# Shaping a nanobody against a bacterial PAS domain

The target is a PAS domain S-box protein from Enterobacterales, and the sequence used here may be just one domain of it. The site in question spans strand and helix surfaces and a short loop.

Target sequence: MEITLQHFLMTLGDAVVISDVSGNITLWNAAAERLFGFTQAQALGASLDIIIPEKYRQRHWTGYGNTMHNRMTKYHASLLRVPAVKQDGSLISIAFTVALLPGIKKEDSLIVAIIRDDTANFNEHKKG

Starting nanobody (VHH): QVQLQESGGGLVQPGGSLRLSCAASGFTVRFFIMNWVRQAPGEGREWVSSIRGRDGRIYYADSVKGRFTIARDNVKNTLYLLMDSLKSDDTAVYYCARKIGYSNNLEEWTYSWGQGTQVTVSS

A model of the two together, with the target as the first chain:
């Protein structure tokens, strides 16, 4: 039996979100639907803004633009933690890693995020 | 569900003007790259104009620059194409298209399409 890339992505427990040079979503797997609440049909083509709380958007886009311009962020092995917003407006904490998939042309480059819910862990460290 | 409905096409004389509308439902146009694409009889699809969701950046094909204006109304969730100084070679079916794929190829799987509205420029 051969495993296709689509079959692999649909079976993963972690969300996989791929976005292009402009920050528009080009891949959104089943786990991303479960985590964020947007179906694939709702998310494909959308700006990453749909999962980024408004107050963090400018910071996010500055970093995103630098990564795409420099084509140098292939070494993000570090686990990143940020707030995210779901389709229903609720806030969650996510933990994720990113990788750059460089294209032949700069505009063909993609950023891949592997993401899991970190809300329970974030709440334990928040200390009331 | 996701729907795109174009309107505003018709018959017009050379030099005339038309305003096309694309009412969108099931998604928020502000978050997407929205496009106008046209197809003349017996021809392939030709990209006309785009508006980028996040920053509102606008692009036009060289053949329509200075004559066509793309706009969107985020309150009405509607995309517009204002067409001025129309020529006979602008005759085509005009489609509203939401970009959903990675590639810029005008293949159906790359875009979510409306049904189109006919524009005919004839003397």

Numbering is sequential along each chain, with no antibody scheme applied. The target's loop runs Leu44, Gly45, Ala46, Ser47. Around it lie strand residues such as Asn24 and Thr26, and helical residues including Gln42, Asp49, Ile50 and Trp61.

All structures and outcomes here are computed predictions, untested by experiment. Each mutant is built from the best design so far and compared with it.

## Binder positions 54 and 102

R54T + Y102L shortens an arginine in the binder's CDR2 loop and replaces a CDR3 tyrosine with leucine. The starting nanobody has no reliable placement on the target, so what the old residues touch is unknown. The mutant scores below the start and is dropped. Its placement is also uncertain, leaving no contacts to explain the loss.

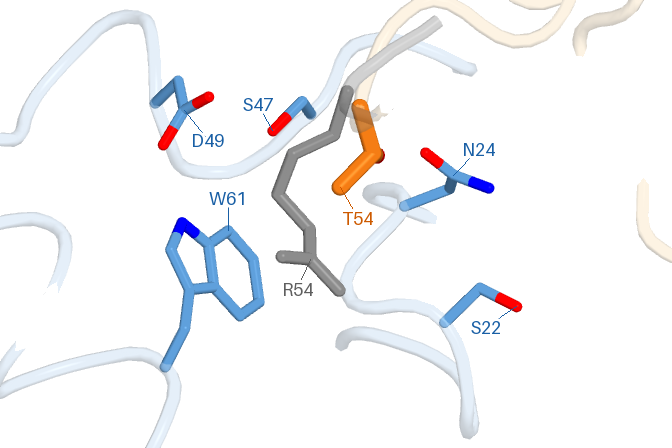
R54T near target Ser22, Ser47 and Trp61, with the old side chain in gray, the new one in orange and target residues in blue. Here and below, any dashes link polar atoms that lie close in one sampled model; a bond that most other predictions lack is treated as absent in the text.

Y102T puts a small, polar threonine in place of that same tyrosine. The change is predicted to be helpful and is carried forward. The nanobody now takes a defined position, with its Thr102 against target Thr26. A compact side chain may fit this strand more easily than a bulky ring.

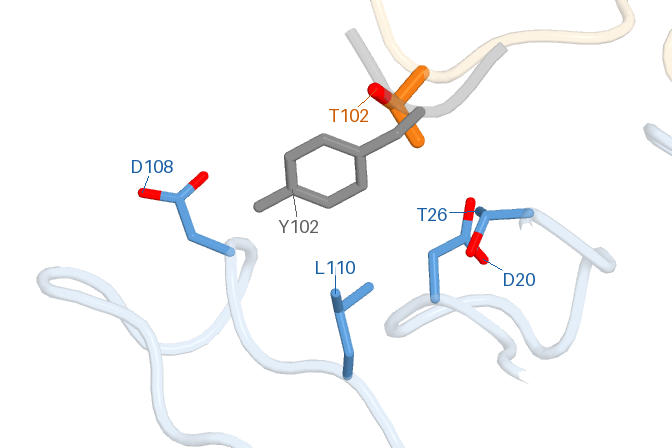
Y102T with target Asp20, Thr26, Asp108 and Leu110.

## Along the target's loop and nearby helices

F31Y + F32L alters neighboring phenylalanines in CDR1. Binder Phe31 rests against target Asp49 and Ile50, and its backbone hydrogen-bonds to that of Ser47. Binder Phe32 covers target Gly45 and Ala46. Predicted affinity falls sharply, and the model can no longer place the nanobody reliably. The added hydroxyl, the lost ring or both could be responsible.

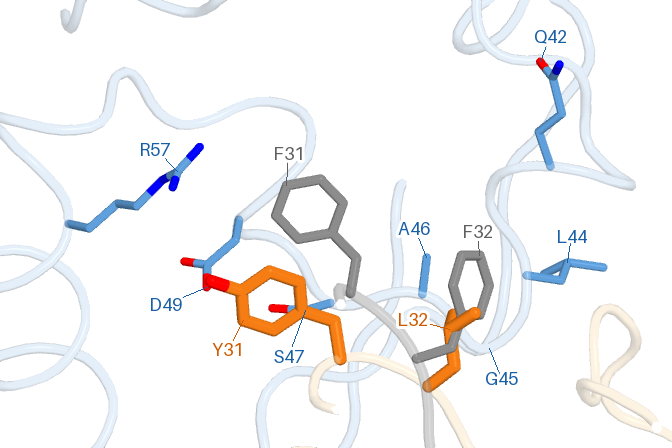
F31Y + F32L beside target Gly45, Ala46, Ser47 and Asp49.

In R54Y + K99E, the binder's Arg54, which lies against target Trp61, becomes tyrosine, and its CDR3 Lys99, which only grazes target Leu44 and Gly45, becomes glutamate. The result is a large predicted loss. No dependable binding geometry remains. Removing two positive charges and adding a negative one may be unfavorable at a site containing Asp49, though this pair cannot apportion the blame.

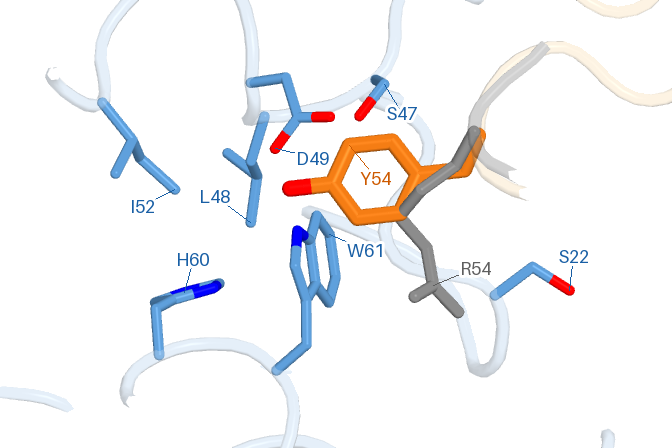
R54Y laid onto the earlier design's pose, near target Ser47, Asp49 and Trp61.

F31H changes only the binder ring that meets target Asp49 and Ile50. This mutant is predicted to bind much worse, and its position on the target becomes uncertain. Histidine is flat but smaller and more polar than phenylalanine, which suggests that having an aromatic ring is not enough here.

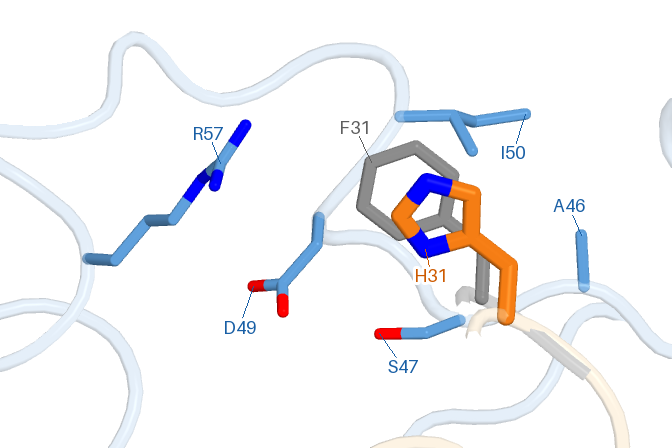
F31H with target Ser47, Asp49, Ile50 and Arg57.

## CDR1 and CDR2 around Asn24, Ile50 and Trp61

G53N adds a side chain to a CDR2 glycine that has no consistent contact with the target. Predicted affinity rises substantially, and the change joins Y102T in the best design so far. Binder Asn53 forms a hydrogen bond with target Asn24. Amides can both donate and accept such bonds, so this pairing is a likely source of the gain.

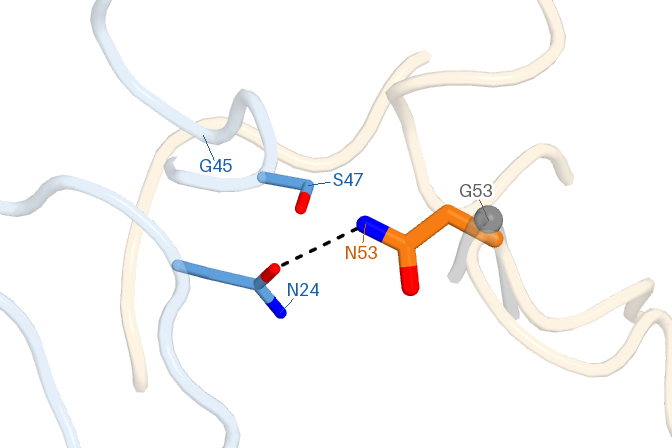
G53N with target Asn24, Gly45 and Ser47.

F31I offers target Asp49 and Ile50 a branched aliphatic side chain in place of the binder's phenyl ring. It scores far below the best design so far, and no convincing pose emerges. Isoleucine is hydrophobic too, so this spot seems to need phenylalanine's size and shape as well as its nonpolar character.

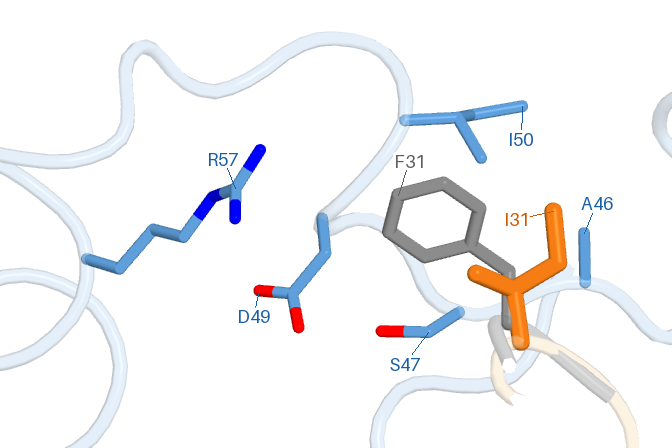
F31I beside target Ser47, Asp49 and Ile50.

R54F exchanges the binder arginine lying on target Trp61 for phenylalanine. The change is predicted to be very harmful. Phe54 finds no lasting partner, and a new contact between the binder's framework Val2 and target Gln42 does not compensate. Arginine's reach and positive charge probably suit the electron-rich tryptophan better than a rigid, neutral ring does.

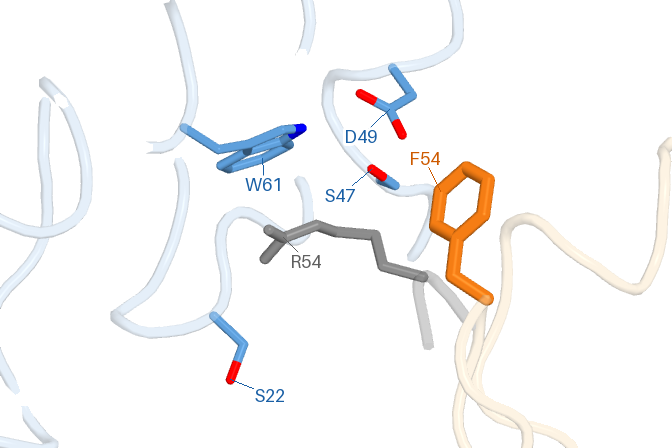
R54F with target Ser22, Ser47, Asp49 and Trp61.

R52E reverses the charge of another CDR2 arginine, one with no persistent target contact. It is predicted to be harmless, scoring about level with the best design so far, and is not kept. Glu52 does not engage the target either, which may explain the tolerance. Binder Thr102 loses its contact with target Thr26, hinting that the benefit of Y102T owes something to removing the tyrosine.

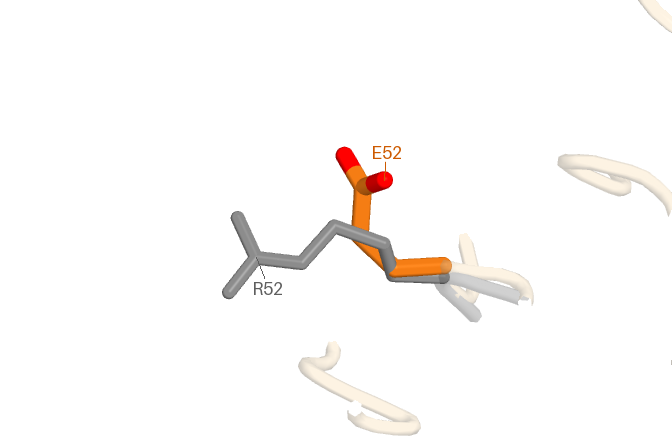
R52E, with no target residue near enough to be drawn.

F31L + N53W puts leucine in place of the binder ring on target Asp49 and Ile50, and tryptophan in place of the amide bonded to target Asn24. Predicted affinity drops steeply, and the nanobody has no trustworthy placement. Leucine lacks the flat ring and tryptophan may be too bulky, but their effects cannot be separated here.

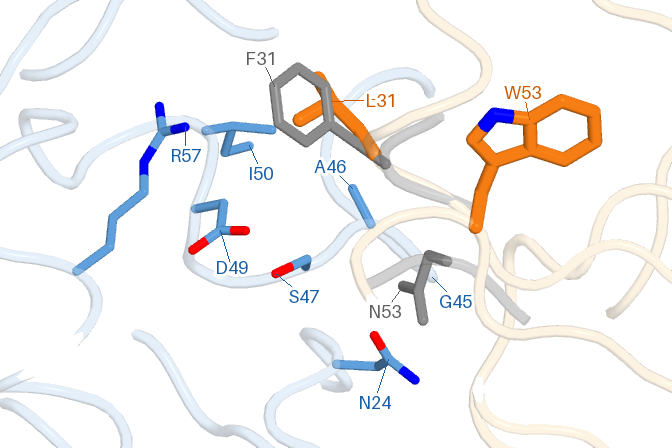
F31L + N53W among target Asn24, Ser47, Asp49 and Ile50.

R54Y, this time alone, replaces the binder arginine that meets target Trp61. The mutant is predicted to bind far worse. Tyr54 loses Trp61 and merely brushes target Asp49, while binder Val2 again picks up target Gln42. As with phenylalanine, a neutral ring appears to be a poor substitute for a long, positive side chain.

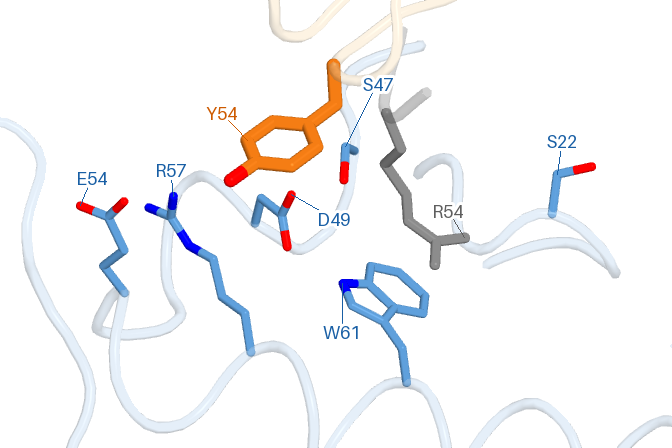
R54Y with target Asp49, Glu54, Arg57 and Trp61.

## Facing Leu44 and Asn24

I33F + I100V enlarges the binder's CDR1 Ile33, in glancing contact with target Asn24, and trims its CDR3 Ile100, which sits against target Leu44. Together they give a large predicted loss. Phe33 has no stable contact, and Val100 only skims target Leu44 and Gly45. Binder Thr102 also leaves target Thr26, while binder Val2 meets Gln42. Looser hydrophobic packing on Leu44 is a plausible cause, but the larger residue at 33 could also shift the binder's loops.

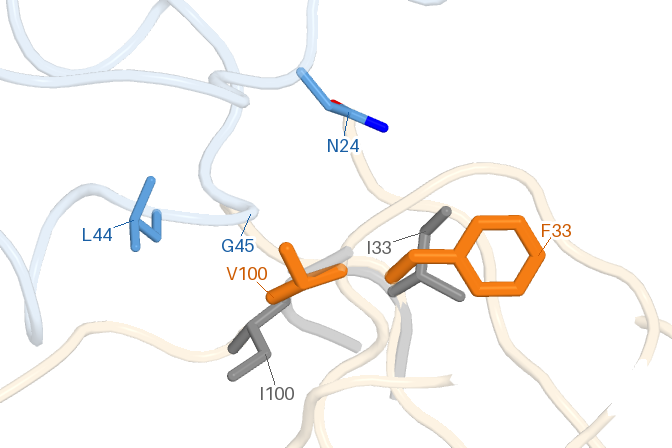
I33F + I100V with target Asn24, Leu44 and Gly45.

N53T swaps the binder asparagine bonded to target Asn24 for another small polar residue. It scores far below the best design so far. Thr53 leans on target Ser47, and the hydrogen bond to Asn24 is gone. Threonine's shorter, branched side chain probably cannot put a polar group where the amide does.

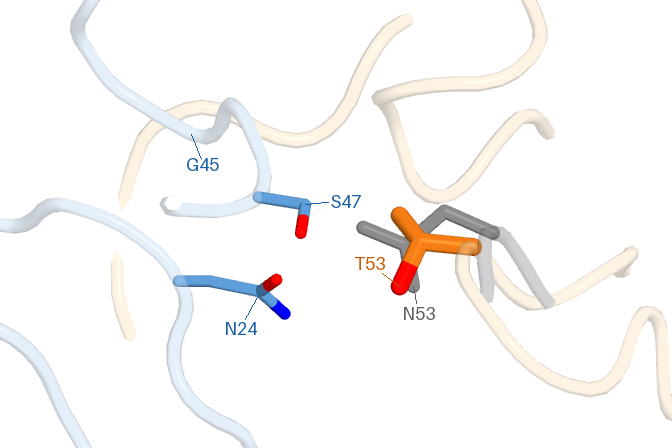
N53T beside target Asn24, Gly45 and Ser47.

## The outer part of CDR3

E107D + W109A shortens an acidic side chain and removes a large ring in the binder's CDR3. Neither original residue is in regular contact with the target. The pair brings a predicted gain and is carried forward. Asp107 and Ala109 make no regular contact either, so the interface does not explain the result. An effect on loop shape is possible, and neither change can be credited alone.

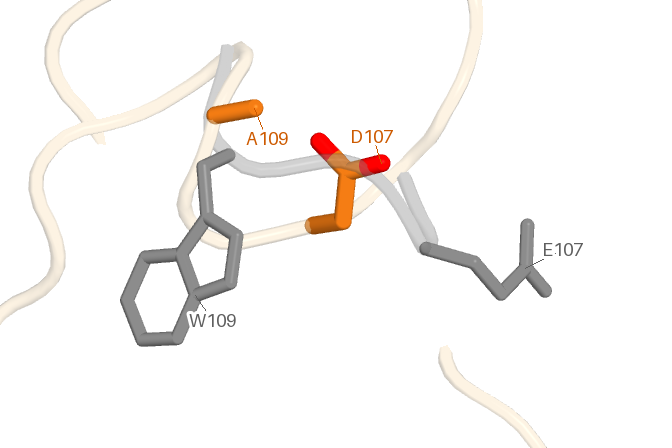
E107D + W109A, with the earlier binder laid onto the mutant's pose and no target residue near enough to be drawn.

## Over Gly45 and Ala46

F32A cuts the binder ring covering target Gly45 and Ala46 down to a methyl group. The change is predicted to be strongly harmful. Ala32 scarcely reaches Gly45, and new hydrogen bonds from binder Arg98 to the backbones of target Gln42 and Leu44 do not make up the difference. Glycine and alanine leave the target's backbone exposed, and it likely takes a broad side chain to cover that surface.

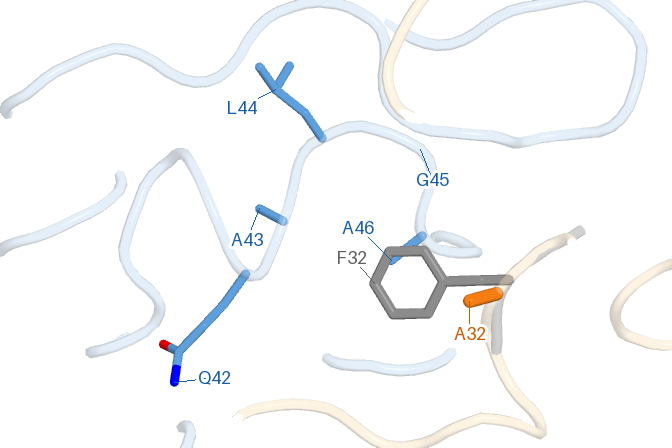
F32A with target Gln42, Leu44, Gly45 and Ala46.

## The whole interface

The best design overall carries G53N + Y102T + E107D + W109A. It scores far above the start, and its interface is predicted with confidence.

Final sequence: QVQLQESGGGLVQPGGSLRLSCAASGFTVRFFIMNWVRQAPGEGREWVSSIRNRDGRIYYADSVKGRFTIARDNVKNTLYLLMDSLKSDDTAVYYCARKIGTSNNLDEATYSWGQGTQVTVSS

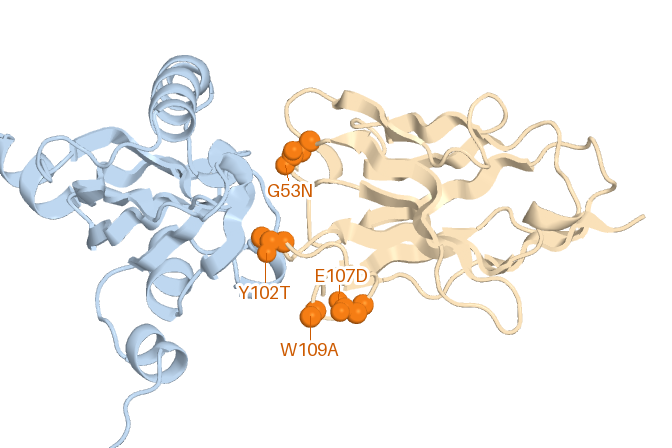
The final complex, with the target in pale blue, the binder in pale orange and side chains that differ from the start as orange spheres.

In this model, binder Arg54 touches target Ser47 as well as Trp61 and hydrogen-bonds to the backbone of Ser22. At the helix before the target's loop, binder Val2 rests on Ala41 and Gln42, the backbone of binder Gly26 bonds to Gln42, and binder Arg98 bonds to the backbone of Ala41. Binder Arg30 sits near target Arg57, a possible repulsion that no mutant examines.

The predictions favor a binder that covers the target's loop and adjoining helix with phenylalanines at 31 and 32, offers target Asn24 an asparagine at 53, and reaches target Trp61 with an arginine at 54. In CDR3, they prefer threonine to tyrosine at 102. Keeping Ile100 against target Leu44 and adopting Asp107 with Ala109 are also favored, though only paired changes support these choices.

Binder position 52 tolerates a charge reversal, but the central contacts are predicted to be demanding. The substitutions to avoid are histidine or isoleucine at 31, alanine at 32, glycine or threonine at 53, and phenylalanine or tyrosine at 54. At these positions, the predictions favor a particular length and shape along with the appropriate chemistry.